A minibinder against an OsmC family peroxiredoxin

The surface covered by this binder was mostly helical, a patch of tyrosines and small hydrophobic side chains bordered by lysines and arginines. It belongs to an OsmC family peroxiredoxin from a Schekmanbacteria bacterium, and the sequence used may be only one domain of the protein.

Target: MEVKRRLAMKIIYNGKKEFTVNVRNHSFTVDQPVDNGGENKGPTPPEIFAASLGTCIGVYVASYCNTKGIKTEGLMFDVDWKFSEEHEKIEEISVKIFMPDESYKAREKAILRVAEHCLIHNTITGNPKIDLSINKKQEA

Starting binder, 79 residues: QSEEEIAEEFQELEAKLEILLETAKMTGLLKEAKFKIIKEIEDEIRFVQENEKDPKIKKAKIDELEREIEDLKEELKNQ

Here is the predicted structure of the unmutated complex.
Amino acid sequence: MEVKRRLAMKIIYNGKKEFTVNVRNHSFTVDQPVDNGGENKGPTPPEIFAASLGTCIGVYVASYCNTKGIKTEGLMFDVDWKFSEEHEKIEEISVKIFMPDESYKAREKAILRVAEHCLIHNTITGNPKIDLSINKKQEA
Amino acid sequence: QSEEEIAEEFQELEAKLEILLETAKMTGLLKEAKFKIIKEIEDEIRFVQENEKDPKIKKAKIDELEREIEDLKEELKNQ
């Protein structure tokens, strides 16, 4: 447990509410809807947050199912979320898992267990340390 | 002690192993996780020894799990 690798991405502000996210060889846009001052050019920060949980659950569920011979062609996930009453945080995230047939039934509880222990679920419930600093961008 | 309860307990052990393996892959920390993975496989072997009644199926499951342990132990010795 001596060496912990820090992984990184770069986020670049493009004006208004738009950002470009660069991670490894991938790039995507984060924005806001027009009625919230954006240009609707990409998903919002809460949408990305919900998607990270949903896809992380998906990796664990699909892997378990493939290992156990449970059909995964057509596996789908619906994710919805609710903000707190005062709108200062996400209060609830719901993930519905849609299996393509009934081959999962003998292992339904085990599927839910792997879903509930995915990396992002553990991160959210584990209160990760968040460090912030302000730095002057270095000139090229 | 029912047959249903035994099957449920085995599925819990399988889920624990899957969680350990996927987390190790996603974080890139397989070396750090290998001792936990070996322990979970040992727990599965013990469960099969105690609960699998078909001798051919029991032997096949245990042989596969023991091979997996030996592979992981050998990797740990070579670090």
């Amino acid at each position: 447990m001596e060496v912990k690798r820090r992984l990184a991405m770069k986020i670049i502000y493009n004006g208004k509410k738009e950002f470009t996210v660069n991670v490894r060889n991938h790039s995507f846009t984060v924005d806001q809807p027009v009625d919230n001052g954006g240009e609707n050019k990409g998903p919002t920060p809460p949408e990305i947050f919900a998607a990270s949980l949903g896809t992380c659950i998906g990796v664990y569920v699909a892997s378990y199912c493939n290992t156990k011979g449970i059909k995964t062609e057509g596996l789908m996930f619906d994710v919805d979320w609710k903000f707190s009453e005062e709108h200062e945080k996400i209060e609830e995230i719901s993930v519905k898992i849609f299996m393509p047939d009934e081959s999962y039934k003998a292992r339904e509880k085990a599927i839910l267990r792997v879903a509930e222990h995915c990396l992002i679920h553990n991160t959210i419930t584990g209160n990760p340390k968040i460090d912030l600093s302000i730095n002057k961008k270095q000139e090229a | 002690q029912s047959e249903e309860e035994i099957a449920e307990e085995f599925q819990e052990l399988e889920a624990k192993l899957e969680i350990l393996l996927e987390t190790a892959k996603m974080t890139g920390l397989l070396k750090e996780a290998k001792f936990k993975i070996i322990k979970e496989i040992e727990d599965e072997i013990r469960f099969v020894q105690e609960n699998e009644k078909d001798p051919k199926i029991k032997k096949a499951k245990i042989d596969e799990l023991e091979r997996e342990i030996e592979d992981l132990k050998e990797e740990l010795k070579n670090q």

All structures here were modeled, and every verdict on binding is a prediction drawn from the modeled interface, with nothing measured.

The binder laid its first helix across the patch. At one end, its E8, Q11 and E14 met the target's K109, A106, R107 and K68. In the middle, its A15, E18 and I19 faced the target's S63, Y64, A110, R113, V114 and H117. At the other end, its E22, T23, M26 and T27 covered the target's Y60, L119 and their neighbors. Each round made substitutions in the best binder so far, the working design, and was judged against it.

Round 1 combined E18→M, A33→K and K39→Q, and the mutant looked like an improvement in predicted binding. E18 had hydrogen bonded to the target's S63 while lying against S63, Y64 and V114. Methionine gave up the bond, kept the packing and also reached the target's T67. A nonpolar side chain is probably easier to bury there than a carboxylate. Positions 33 and 39, on the second helix, made no lasting target contact before or after, though the round could not apportion the credit. All three substitutions were carried forward.

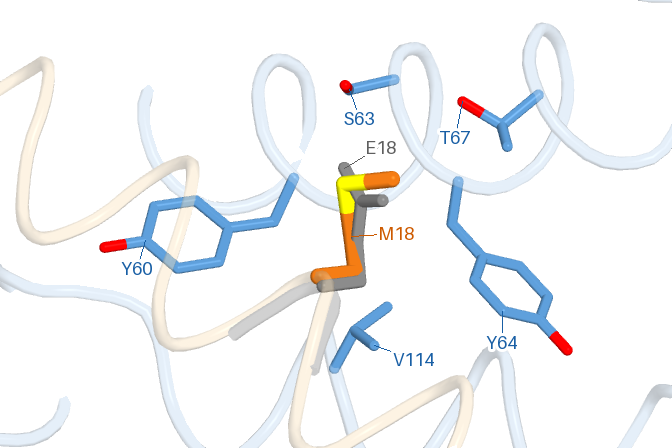
E18→M beside target Y60, S63, Y64, T67 and V114, with the old side chain gray, the new one orange and the target's residues blue. The close-ups each come from a single predicted structure, whose polar contacts are dashed; some don't hold up in repeat predictions, and the text doesn't count them.

Round 2 tried I37→K. According to the prediction, this variant bound about as well as the working design. Neither side chain engaged the target from this spot on the second helix, and the substitution was not kept.

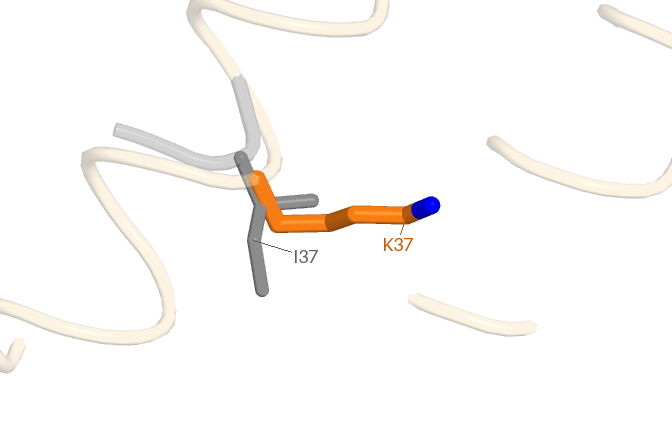
I37→K, with no target residue near enough to be drawn.

Under E14→A, in round 3, predicted binding was impaired. The glutamate, on the first helix, had rested against the target's K68 and formed salt bridges with both K68 and R107. Alanine only grazed the target's Y64 and K68, leaving those positive charges without their partner. The working design kept E14.

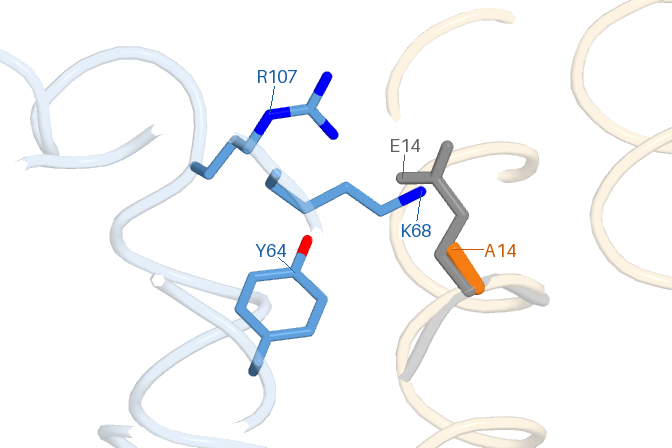
E14→A with target Y64, K68 and R107.

Round 4 brought I19→E, E22→Q and E42→M together, and the prediction was a step backward. E19 gained a salt bridge to the target's R113, but it also put a charge against V114 and H117, where isoleucine had packed. Q22 retained the hydrogen bond to the target's S63, with its packing shifted toward V59. On the second helix, M42 lost the salt bridge that glutamate had made to the target's K68. Burying one charge and removing another could each have hurt, and none of the three was kept.

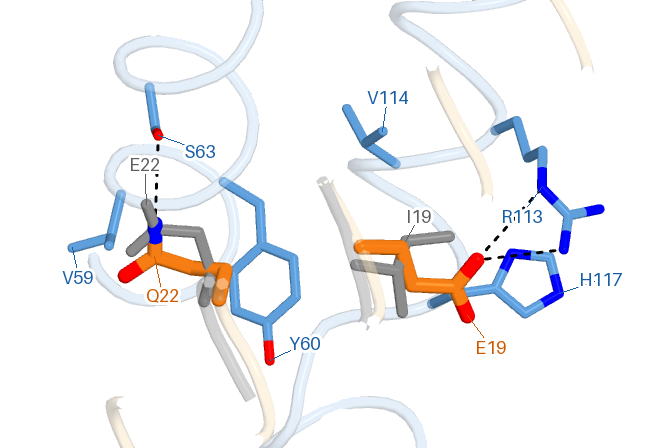
I19→E and E22→Q with target V59, Y60, S63, R113, V114 and H117.

The E14→Y variant of round 5 was predicted to bind less well than the working design. Tyrosine still lay against the target's K68, but the salt bridges to K68 and R107 were gone. Restoring bulk without the charge was apparently not enough, and it was dropped.

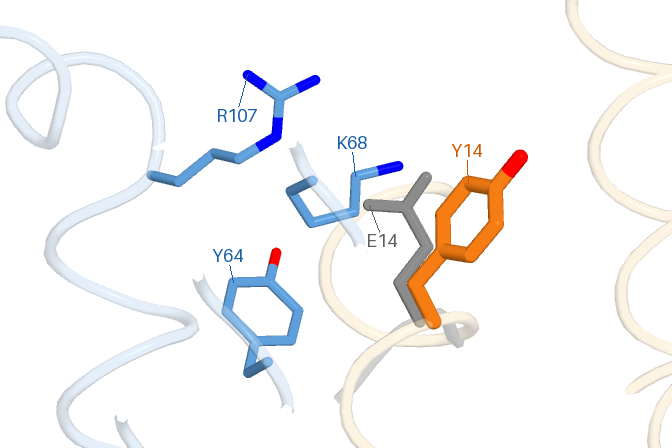
E14→Y with target Y64, K68 and R107.

In round 6, under E12→K, K16→E and E42→Y, predicted binding was preserved. In the working design, E12 formed a salt bridge with the target's R113, while K16 held a like charge close by. Swapping the charges moved the bridge one helical turn along to E16 and left K12 hardly in contact. Y42 lost the bridge to the target's K68. The changes may have offset one another or each mattered little, and the working design stayed as it was.

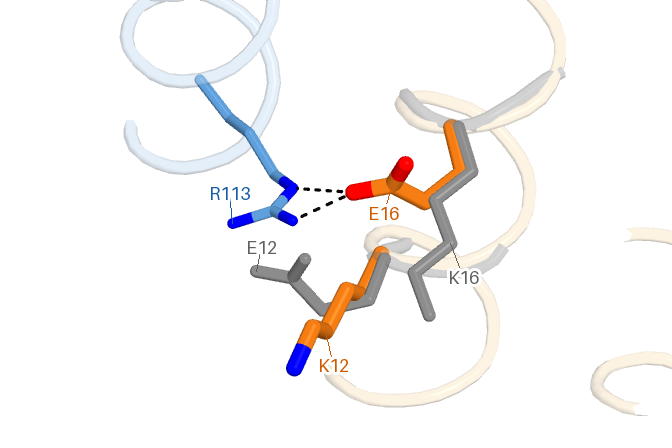
K16→E and E12→K around target R113.

Round 7 tested E14→L, which looked like a long step backward in the prediction. Leucine packed against the target's Y64, T67 and K68 but could form no salt bridges, and the binder's A15 and I19 came away from the target's R113. The missing charge was common to all three replacements of E14, while a shift in how the helix sat may explain the larger penalty here. It was discarded.

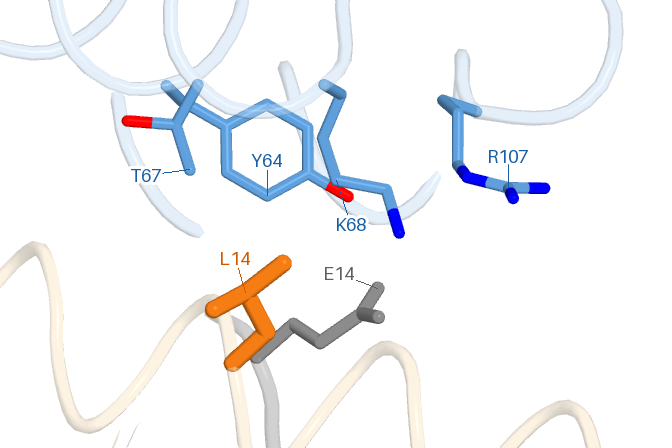
E14→L with target Y64, T67, K68 and R107.

Round 8 combined E12→D, A15→W and T27→D, and this variant was predicted to bind far worse. E12 and A15 had both met the target's R113, and T27 had rested on its L119. The mutant could not be placed reliably on the target, so there were no new contacts to read. A bulky ring in place of alanine and a charge beside leucine were both plausible causes, and nothing was carried forward.

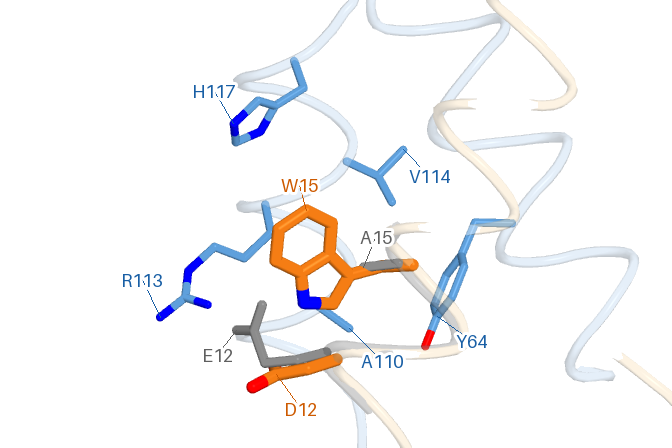
A15→W and E12→D with target Y64, A110, R113, V114 and H117.

With E12→Q, in round 9, predicted binding was essentially unchanged. The salt bridge to the target's R113 became a hydrogen bond, and the binder's E8 and A15 picked up packing against the target's K109 and A110, respectively. A neutral polar partner seemed to serve that arginine as well as a charged one. The working design retained E12.

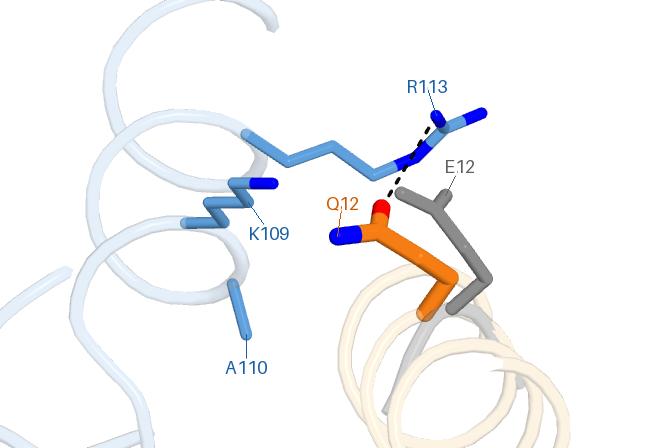
E12→Q with target K109, A110 and R113.

Round 10 made I19→W, and the predicted setback was large. Isoleucine had fitted against the target's R113, V114 and H117 near the middle of the interface, whereas the tryptophan mutant found no dependable binding position. The ring was probably too big for that space, and I19 stayed.

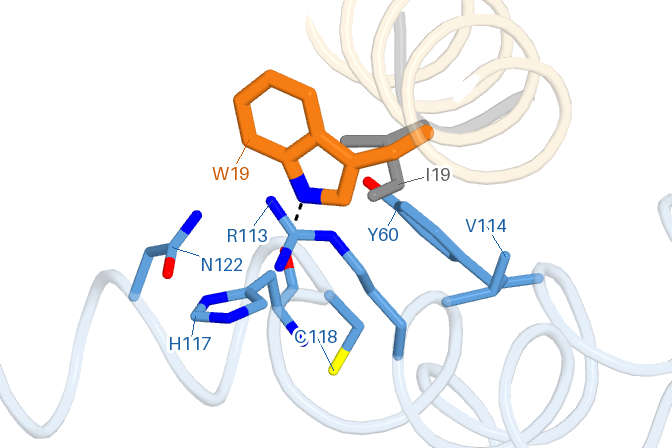
I19→W with target Y60, R113, V114, H117, C118 and N122.

According to the prediction, the Q11→Y variant of round 11 bound better than the working design. Glutamine had hydrogen bonded to the backbone of the target's A106 and leaned on R107. Tyrosine packed on both of these loop residues and made a hydrogen bond, involving backbone, with the target's Y64. The binder's E14 also gained packing and a hydrogen bond with Y64, while its E8 traded a salt bridge to the target's K109 for packing. The ring seemed to fill this corner and help seat E14, and Y11 joined the working design.

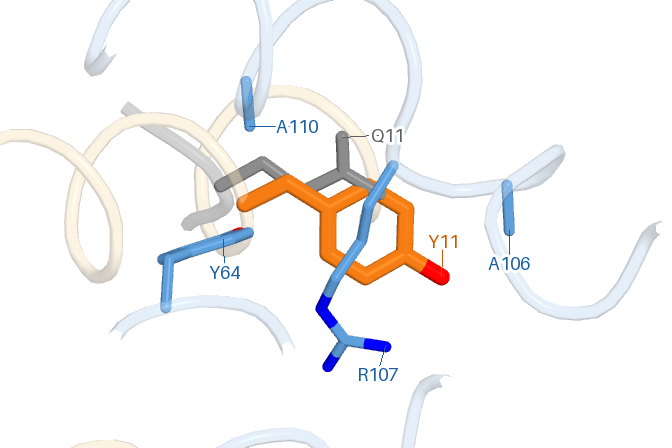
Q11→Y with target Y64, A106, R107 and A110.

Under T27→D alone, in round 12, predicted binding was severely impaired. Threonine had touched the target's L119 at the far end of the interface, and aspartate made no lasting contact. It has no methyl group to offer a leucine, and its charge prefers water. This substitution might have sufficed to sink round 8, and it was again rejected.

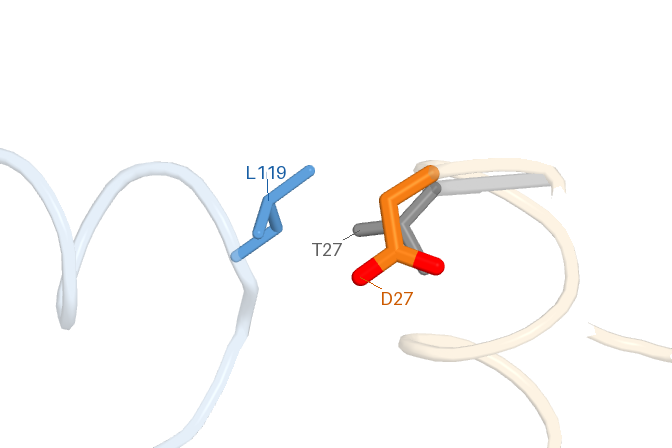
T27→D beside target L119.

Round 13 put together E8→I, K16→L and E22→R, and the mutant looked far worse in the prediction. E8 had lain against the target's K109 and K16 against its R113, while E22 had packed on the target's Y60 and S63 and hydrogen bonded to the serine. No trustworthy complex emerged. I would suspect the long, positive arginine at the closely packed position 22, but it was not tested alone. All three were dropped.

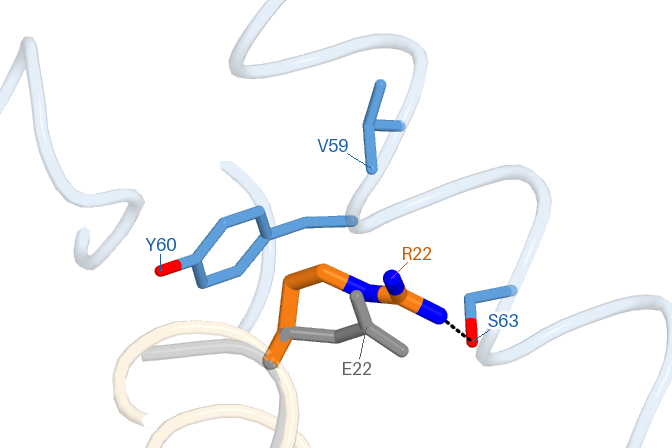
E22→R with target V59, Y60 and S63.

The K16→M variant of round 14 was predicted to bind no differently from the working design. Methionine removed the like charge beside the target's R113, but also the packing that lysine had provided. Other contacts shifted, including loss of the salt bridge from the binder's E42 to the target's K68. Relieving the repulsion brought no net benefit, so K16 remained.

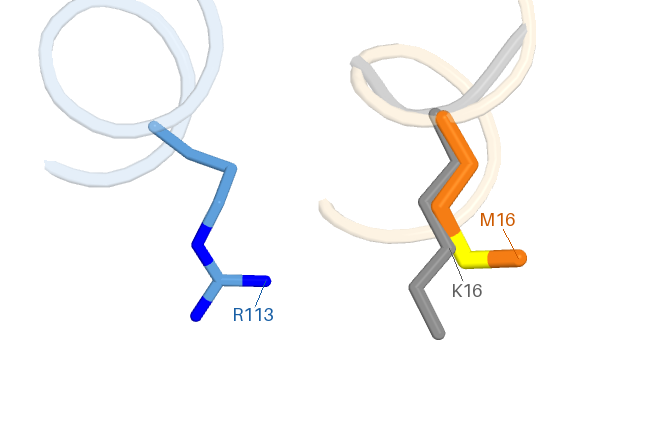
K16→M beside target R113.

Round 15 returned to E12→Q, now alongside Y11, and predicted binding was improved. As before, a hydrogen bond replaced the salt bridge to the target's R113, and this time the binder's M18 regained packing on the target's V114. The neighboring tyrosine may have changed how the helix sat, but the contacts did not really explain the difference from round 9. Q12 was carried forward.

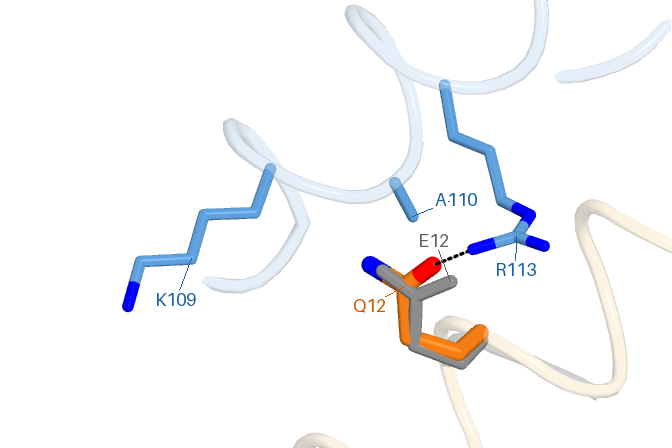
E12→Q with target K109, A110 and R113.

Round 16 tried Y11→R, which the prediction marked as a big step backward. Arginine hydrogen bonded to the backbone of the target's A106 and lay against R107, much as the original glutamine had, but the binder's E14 lost its hold on the target's Y64. Losing the ring and adding positive charge near R107 probably both counted. Y11 was retained.

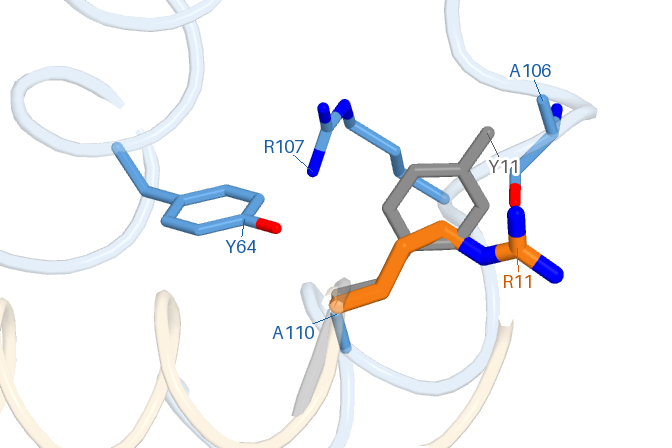
Y11→R with target Y64, A106, R107 and A110.

According to the prediction, the M18→I variant of round 17 bound much like the working design. Isoleucine covered the same target residues, S63, Y64, T67 and V114, suggesting that nonpolar bulk mattered more here than exact shape. The working design kept methionine.

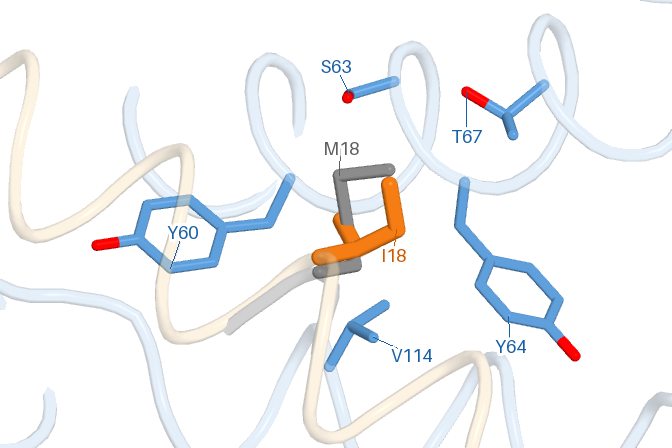
M18→I with target Y60, S63, Y64, T67 and V114.

Under Y11→T, Q12→M and A15→W, in round 18, predicted binding was badly impaired. Threonine gave up the packing on the target's A106 and R107, and the binder's E14 again lost the target's Y64. M12 dropped the hydrogen bond to the target's R113. W15 touched the target's A110 and R113, just as alanine had, so its bulk reached no new partner. The blame could not be divided, and none was kept.

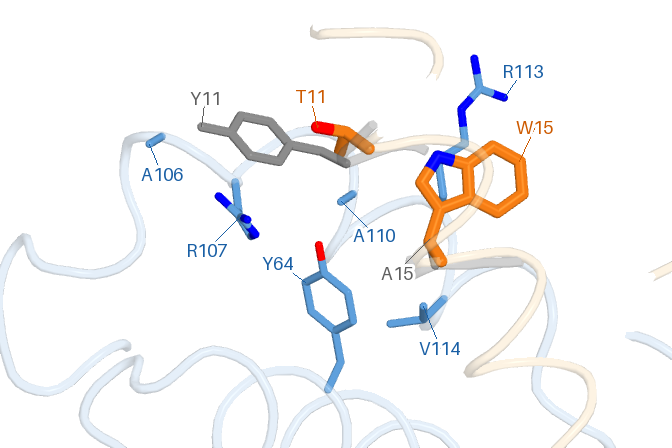
A15→W and Y11→T with target Y64, A106, R107, A110, R113 and V114.

Round 19 made Q12→I, and the mutant looked like a step backward in predicted binding. Isoleucine could not hydrogen bond to the target's R113 and only brushed it. The binder's K16 also came away from that arginine, and its I19 from the target's Y60. This exposed position seemed to suit a polar side chain, and glutamine stayed.

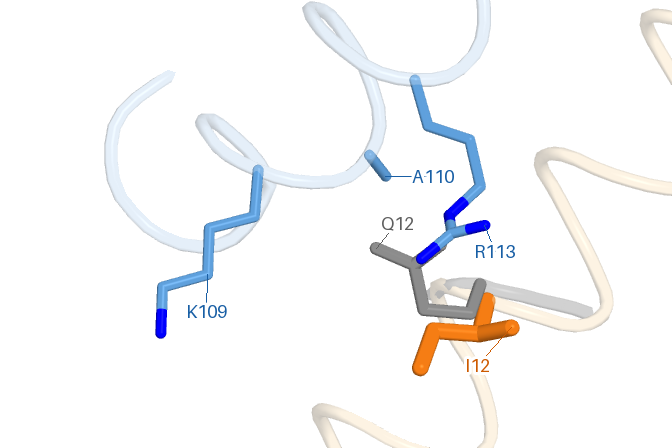
Q12→I with target K109, A110 and R113.

The best design overall was the one from round 15, carrying Q11→Y, E12→Q, E18→M, A33→K and K39→Q. Its modeled interface was a confident one, and it was predicted to bind far better than the starting binder.

Final binder: QSEEEIAEEFYQLEAKLMILLETAKMTGLLKEKKFKIIQEIEDEIRFVQENEKDPKIKKAKIDELEREIEDLKEELKNQ

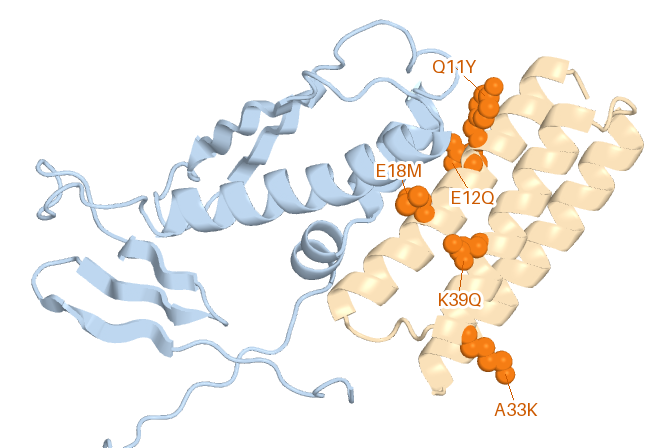
The whole final complex, with the target pale blue, the binder pale orange and the side chains that differ from the start as orange spheres.

For this target, the predictions favor a helix with a nonpolar middle and well-placed polar partners at its edges. Binder position 14 wants glutamate, between the target's K68 and R107, and position 11 does best with tyrosine against the A106 and R107 loop. Position 18 takes methionine or isoleucine over the target's Y64 and V114, with isoleucine at 19 against V114 and H117. Position 12 favors glutamine facing the target's R113, at least beside Y11, and position 27 favors threonine against its L119. The binder's A15 and E22 were changed only in combinations, and its T23 and M26 never, so their contacts are worth keeping on weaker evidence. Positions 16 and 37 appear tolerant. The predictions argue against removing the charge at 14, and against arginine at 11, isoleucine at 12, tryptophan at 19, aspartate at 27 and, less certainly, tryptophan at 15 or arginine at 22.